The target is a heterokaryon incompatibility domain-containing protein from Sordariomycetes, possibly a single domain of it.

Target sequence: MRLVNALTYQIHEFLDHSVEDYAILSHTWDEEECTLRDMSGPDVELQKGYTKIKFCCEQAIADGLNWVWVDTCCIDKTSTAELSEAINSMFRWYSNAKVCYAYLADVIDKDEFASSRWFTRGWTLQELIAPKAIRFYSYDWNLLGSKAELKGVL

Starting binder, an 89-residue minibinder: SKKGKKFPWLEIAILFLLDLQERLENENIEILEKLTQRLQKKLDEDLDFDDLEEIVREVVKENPDLSEEEKKIIEEALKEVKKIIEENQ

Modelled complex:
Amino acid sequence: MRLVNALTYQIHEFLDHSVEDYAILSHTWDEEECTLRDMSGPDVELQKGYTKIKFCCEQAIADGLNWVWVDTCCIDKTSTAELSEAINSMFRWYSNAKVCYAYLADVIDKDEFASSRWFTRGWTLQELIAPKAIRFYSYDWNLLGSKAELKGVL
Amino acid sequence: SKKGKKFPWLEIAILFLLDLQERLENENIEILEKLTQRLQKKLDEDLDFDDLEEIVREVVKENPDLSEEEKKIIEEALKEVKKIIEENQ
Repeated sequence: MRLVNALTYQIHEFLDHSVEDYAILSHTWDEEECTLRDMSGPDVELQKGYTKIKFCCEQAIADGLNWVWVDTCCIDKTSTAELSEAINSMFRWYSNAKVCYAYLADVIDKDEFASSRWFTRGWTLQELIAPKAIRFYSYDWNLLGSKAELKGVL
Repeated sequence: SKKGKKFPWLEIAILFLLDLQERLENENIEILEKLTQRLQKKLDEDLDFDDLEEIVREVVKENPDLSEEEKKIIEEALKEVKKIIEENQ
């Protein structure tokens, strides 16, 4: 399992039994995402997908966590074998996370919560249910609520 | 009813899984995972509450090691979702 160091933004690989406490990002993919290769390359901060990784890492540090998982940069999607193993492991990885941050890049405030593209994804149930704790964040990373707020919006 | 709200399949699935998770209180993550994954595979279908009941009872039958208390908790979650749907029709 690969994790991003929330202070250095460097990616480290762990054996499942040696994984330290981590936060996990739930997000909707855009046209351009910061990939595994991009994270090790020059000028990563200029990538369009960088902002959500920065938000996630800064929030993780604020919550006392040094590690973050993000599917777009922690999985080598050019490897069919690695992608298949990740899909089979994702419920466990979300369940083992200390907290899930759900980034709703298309939401300004609570009034738009239920209209987010996040709810149209095929993985929405797994990413909602598997984490013991989930927090929803707006496009500019303001806390919208938790699972209880979702029940009120539905 | 005077004015009904149609509950999309995704909303029905979320209501059930959230209520079930709360009642389980971090116990039996395996049945929660199995139910979540079963319902997730059907998100592109136009299903209703009767379909939810059928799917859930199929999963329960597939897991004979569930305790009677766990089966009761699952049925209570189904009843709560049905109540929410009926109160908002």

All structures here, and all gains, losses and ties in binding, are computed estimates rather than measurements.

Trial 1. Applied to the starting binder, A13I is predicted to be neutral for binding. The alanine in binder helix 1 only grazes target L125, while the larger isoleucine rests against it. This added hydrophobic contact brings no evident benefit, and A13 stays.

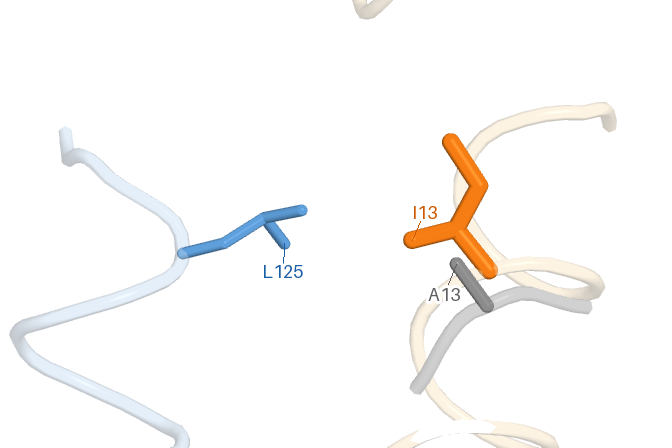
A13I beside target L125, with the old side chain in gray, the new one in orange and the target residue in blue. Each close-up shows one of several predicted models, with close polar atoms joined by dashes; only those that persist from model to model count as bonds in the text.

Trial 2. I74V leaves predicted binding where it was. Neither side chain at this position in binder helix 4 makes lasting contact with the target, which probably explains why removing a methyl group matters little. I74 stays.

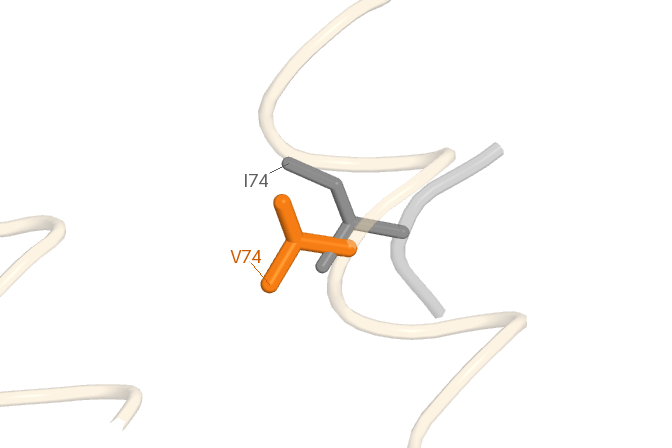
I74V, with no target residue near enough to be drawn.

Trial 3. For A13I with I29P, the computed outcome is flat. I13 again leans on target L125, while proline in binder helix 2 gives up the contact I29 had with target F91. Since A13I alone is neutral, that contact appears dispensable here. Neither edit is kept.

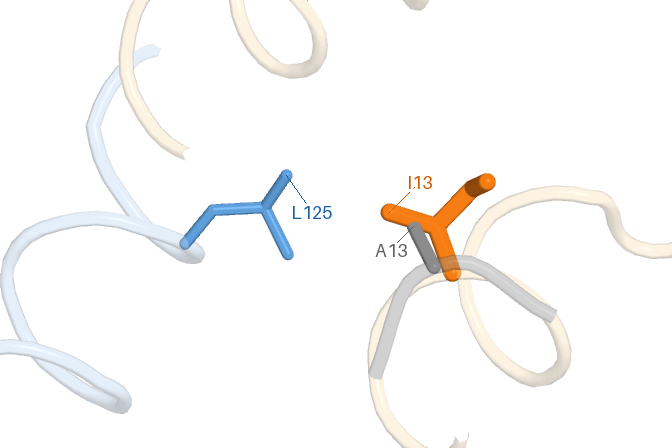
A13I with target L125.

Trial 4. E22D is predicted to be neutral for binding. Both glutamate and the shorter aspartate form a salt bridge from binder helix 1 to target K151, whose flexible side chain can presumably reach either. E22 stays.

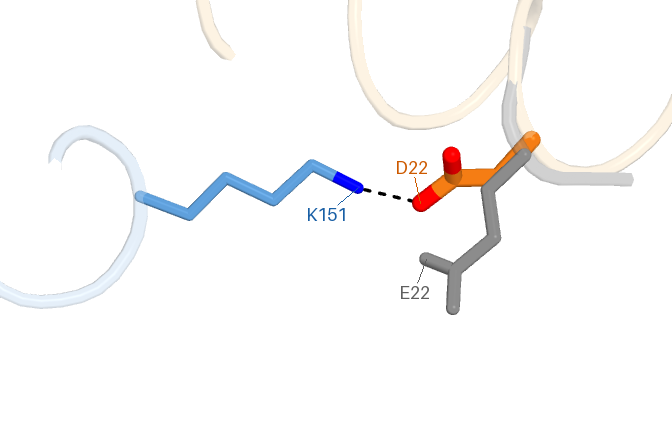
E22D with target K151.

Trial 5. Placed in the working design, L39Q leaves modelled binding unchanged. Leucine and glutamine at this helix 2 position both just brush target L125, so the polar replacement probably has little contact to spoil. L39 stays.

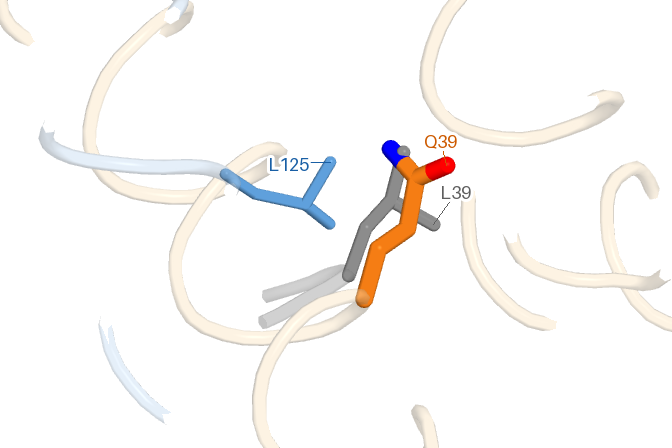
L39Q with target L125.

Trial 6. For L10I with E25R, the computed outcome is positive for binding. In binder helix 1, L10 lies against target F119, whereas the β-branched I10 lies against target L125. Position 25 reverses its charge without engaging the target in either form, and binder N26 loses contact with target K132. These contacts do not clearly explain the gain, and neither edit can be credited alone. Both enter the working design.

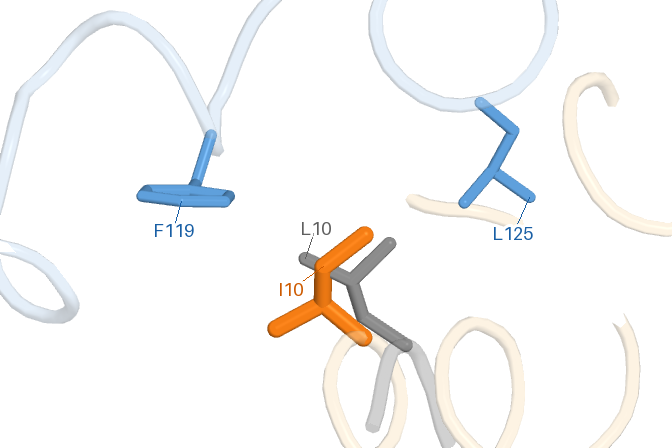
L10I with target F119 and L125.

Trial 7. A13M with Q37T is predicted to be neutral for binding. Methionine touches target L125, as A13 already does in the working design. In helix 2, Q37 only skims target F91 and Q126, while T37 hydrogen-bonds to Q126. Binder Q40 gains hydrogen bonds to the backbone of target R121 and T124, and binder L43 meets target T120, but binder I10 loses target L125. The rearrangement yields no net advantage, and neither edit is kept.

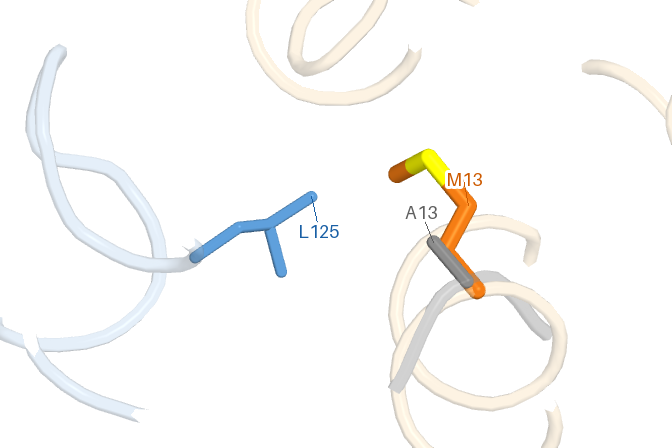
A13M with target L125.

Trial 8. Q37L shifts predicted binding favorably. Where the glutamine hardly reaches target F91 and Q126, leucine settles against Q126, and binder Q40 also comes to rest on that residue. A glutamine has a nonpolar stem beneath its amide, and covering it may be what helps. Leucine also suits a helix well. The edit is made alone, so it earns the credit and joins the working design.

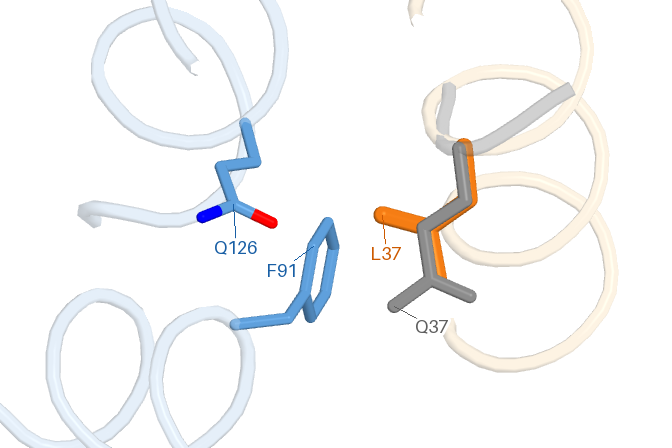
Q37L with target F91 and Q126.

Trial 9. For P8S with Q21D, the computed outcome is positive. Position 8, in a binder loop, stays clear of the target before and after. In helix 1, Q21 hydrogen-bonds to target K147 and the backbone of target I129, whereas D21 forms a salt bridge with K147. Binder R25 now hydrogen-bonds to the backbone of target I129 and A130, and binder L18 gains contact with target K151.

The shorter, acidic residue may both pair with the lysine and leave room for the arginine to reach the backbone, although a contribution from P8S cannot be excluded. Both edits are carried forward.

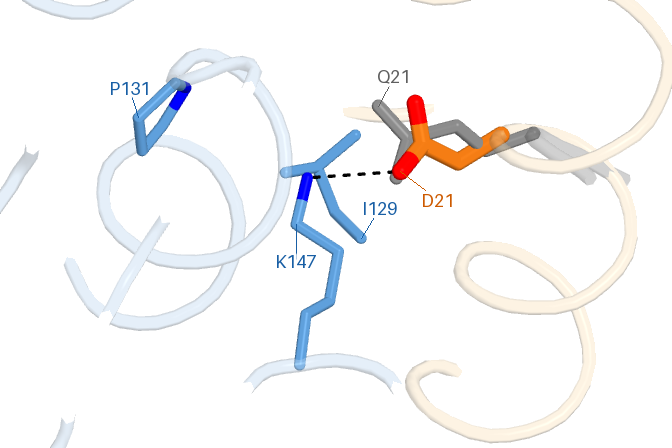
Q21D with target I129, P131 and K147.

Trial 10. Applied to the working design, F7Y with Q40N is predicted to be neutral. In the binder loop, tyrosine makes fuller contact with target L154 than phenylalanine does, and binder K2 also reaches that end of the target.

In helix 2, Q40 lies along target G122, W123, L125 and Q126, hydrogen-bonding to the backbone of L125 and Q126 and to the Q126 side chain. The shorter N40 loses Q126 but bonds to the backbone of G122 and L125 and still touches W123 and L125. Either amide may serve, or gains and losses may cancel. Neither edit is kept.

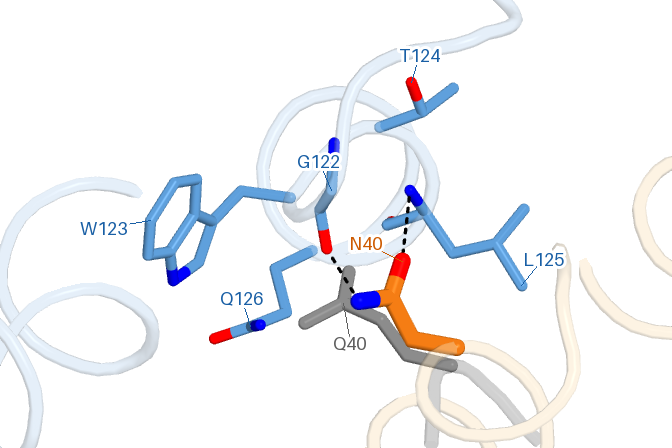
Q40N with target G122, W123, T124, L125 and Q126.

Trial 11. L18F with R25L shifts modelled binding unfavorably. In binder helix 1, F18 meets the same target residues as L18: L128, I129, K147, L150 and K151. Leucine at 25, however, cannot replace the arginine's hydrogen bonds to the backbone of target I129, A130 and P131, and it also loses contact with target K132. Binder D19 loses a salt bridge with target K151 and binder Q40 a hydrogen bond to target Q126, while binder I10 picks up target F119.

Removing the arginine is a plausible cause, though the bulkier ring at 18 could also contribute. Both edits are dropped.

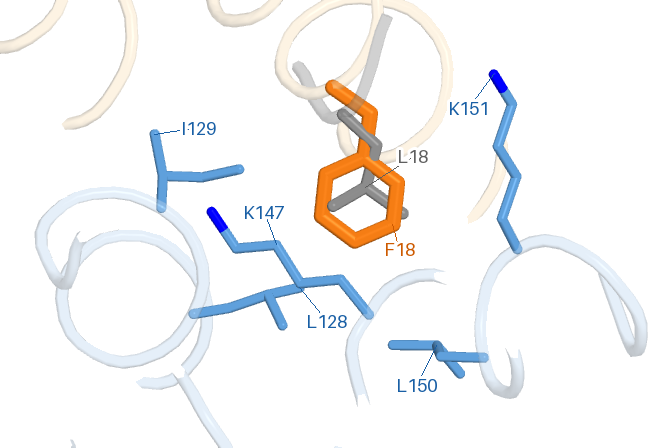
L18F with target L128, I129, K147, L150 and K151.

Trial 12. For T36R, the computed outcome is strongly negative. T36, in binder helix 2, nestles among target F91, L125, Q126 and I129. With arginine there, the binder cannot be placed on the target reliably, so no new contacts can be described. A long, charged side chain probably does not fit this close, largely hydrophobic site. T36 stays.

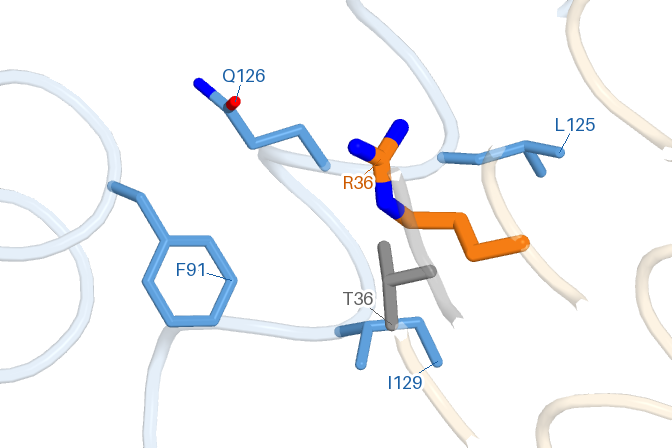
T36R with target F91, L125, Q126 and I129.

Trial 13. E11R with L39I is predicted to be neutral for binding. In helix 1, R11 keeps the glutamate's contact with target L154 and adds a hydrogen bond to the backbone of target A114. In helix 2, I39 sits more fully against target L125 than L39 does. Binder Q40 loses its hydrogen bond to target Q126, which may offset these additions. Neither edit is kept.

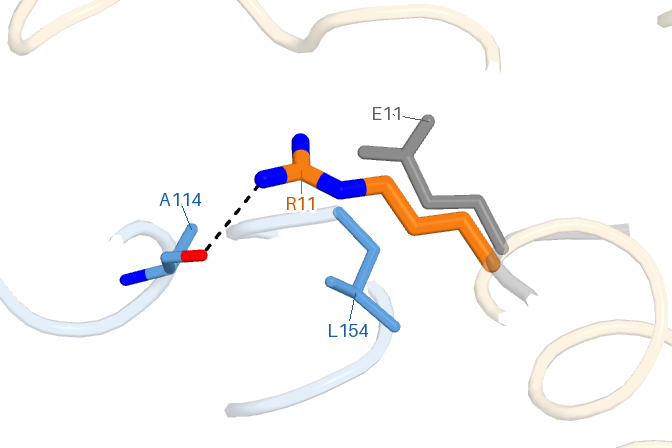
E11R with target A114 and L154.

Trial 14. Placed in the working design, D21S with R25A shifts predicted binding unfavorably. Serine gives up the salt bridge with target K147 and only grazes that residue and target I129. Alanine loses the arginine's hold on the target backbone from I129 to P131 and its contact with K132. Binder Q40 again loses its bond to target Q126, and new contacts from binder K5 to the backbone of target L154 and from binder N26 to target K132 do not compensate.

Both trials that remove R25 fare worse, which suggests it is useful despite lying near the like-charged target K147, but neither isolates it. D21 and R25 stay.

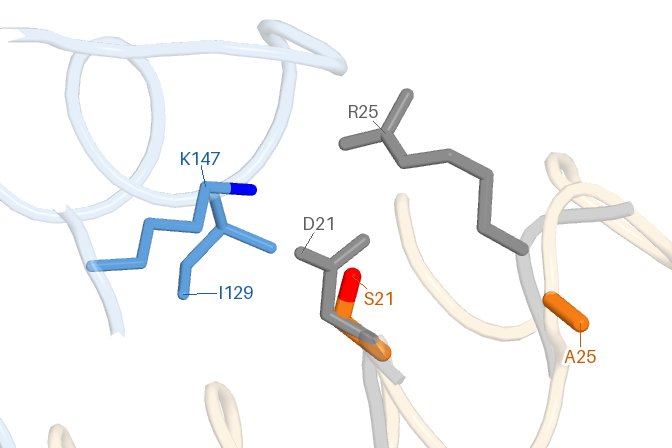
R25A and D21S with target I129 and K147, the old binder superimposed on the new pose.

Trial 15. For I10M, the computed outcome is flat. In the working design, I10 only brushes target F119, T124 and L125, while the longer methionine rests against T124 and L125. As at position 13, extra contact beside L125 brings no evident gain, and I10 stays.

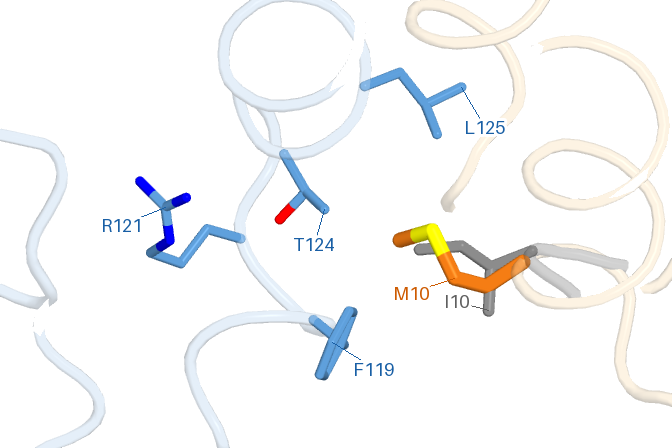
I10M with target F119, R121, T124 and L125.

The best design overall is the one from trial 9, carrying P8S, L10I, Q21D, E25R and Q37L. It is predicted to bind far better than the starting binder, and its interface is modelled with confidence.

Final binder: SKKGKKFSWIEIAILFLLDLDERLRNENIEILEKLTLRLQKKLDEDLDFDDLEEIVREVVKENPDLSEEEKKIIEEALKEVKKIIEENQ

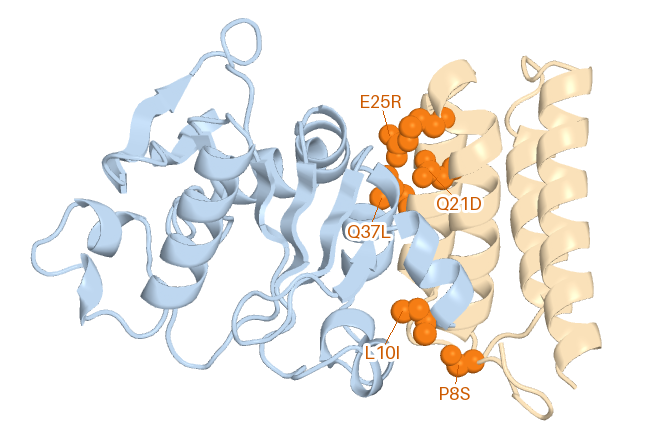
The whole final complex, with the target in pale blue, the binder in pale orange and side chains that differ from the start as orange spheres.

Against this target, the predictions favor two helices covering a hydrophobic patch, with polar contacts around its edge. On binder helix 1, I14, L15, L17 and L18 together cover target F119, L125, L128, I129, L150 and L154, and binder L32 and L43 add contacts with target I129 and L125. Most of these positions were never varied, so the case for aliphatic side chains there rests on the modelled structure.

On binder helix 2, the predictions favor a compact residue such as threonine at 36 and leucine at 37, against target Q126. An amide at 40 can hydrogen-bond to the target backbone around L125. At the polar edge, they favor acidic binder residues facing the target's lysines, with D21 paired to K147 and D19 to K151, together with arginine at 25 to bond to the target backbone from I129 to P131.

The clearest thing to avoid is arginine at binder position 36, and by inference other large, charged residues there. Replacing R25 with a nonpolar residue also looks unfavorable, at least alongside the edits tried at 18 and 21. Added contact with target L125 from binder positions 10, 13 or 39 shows no predicted benefit of its own.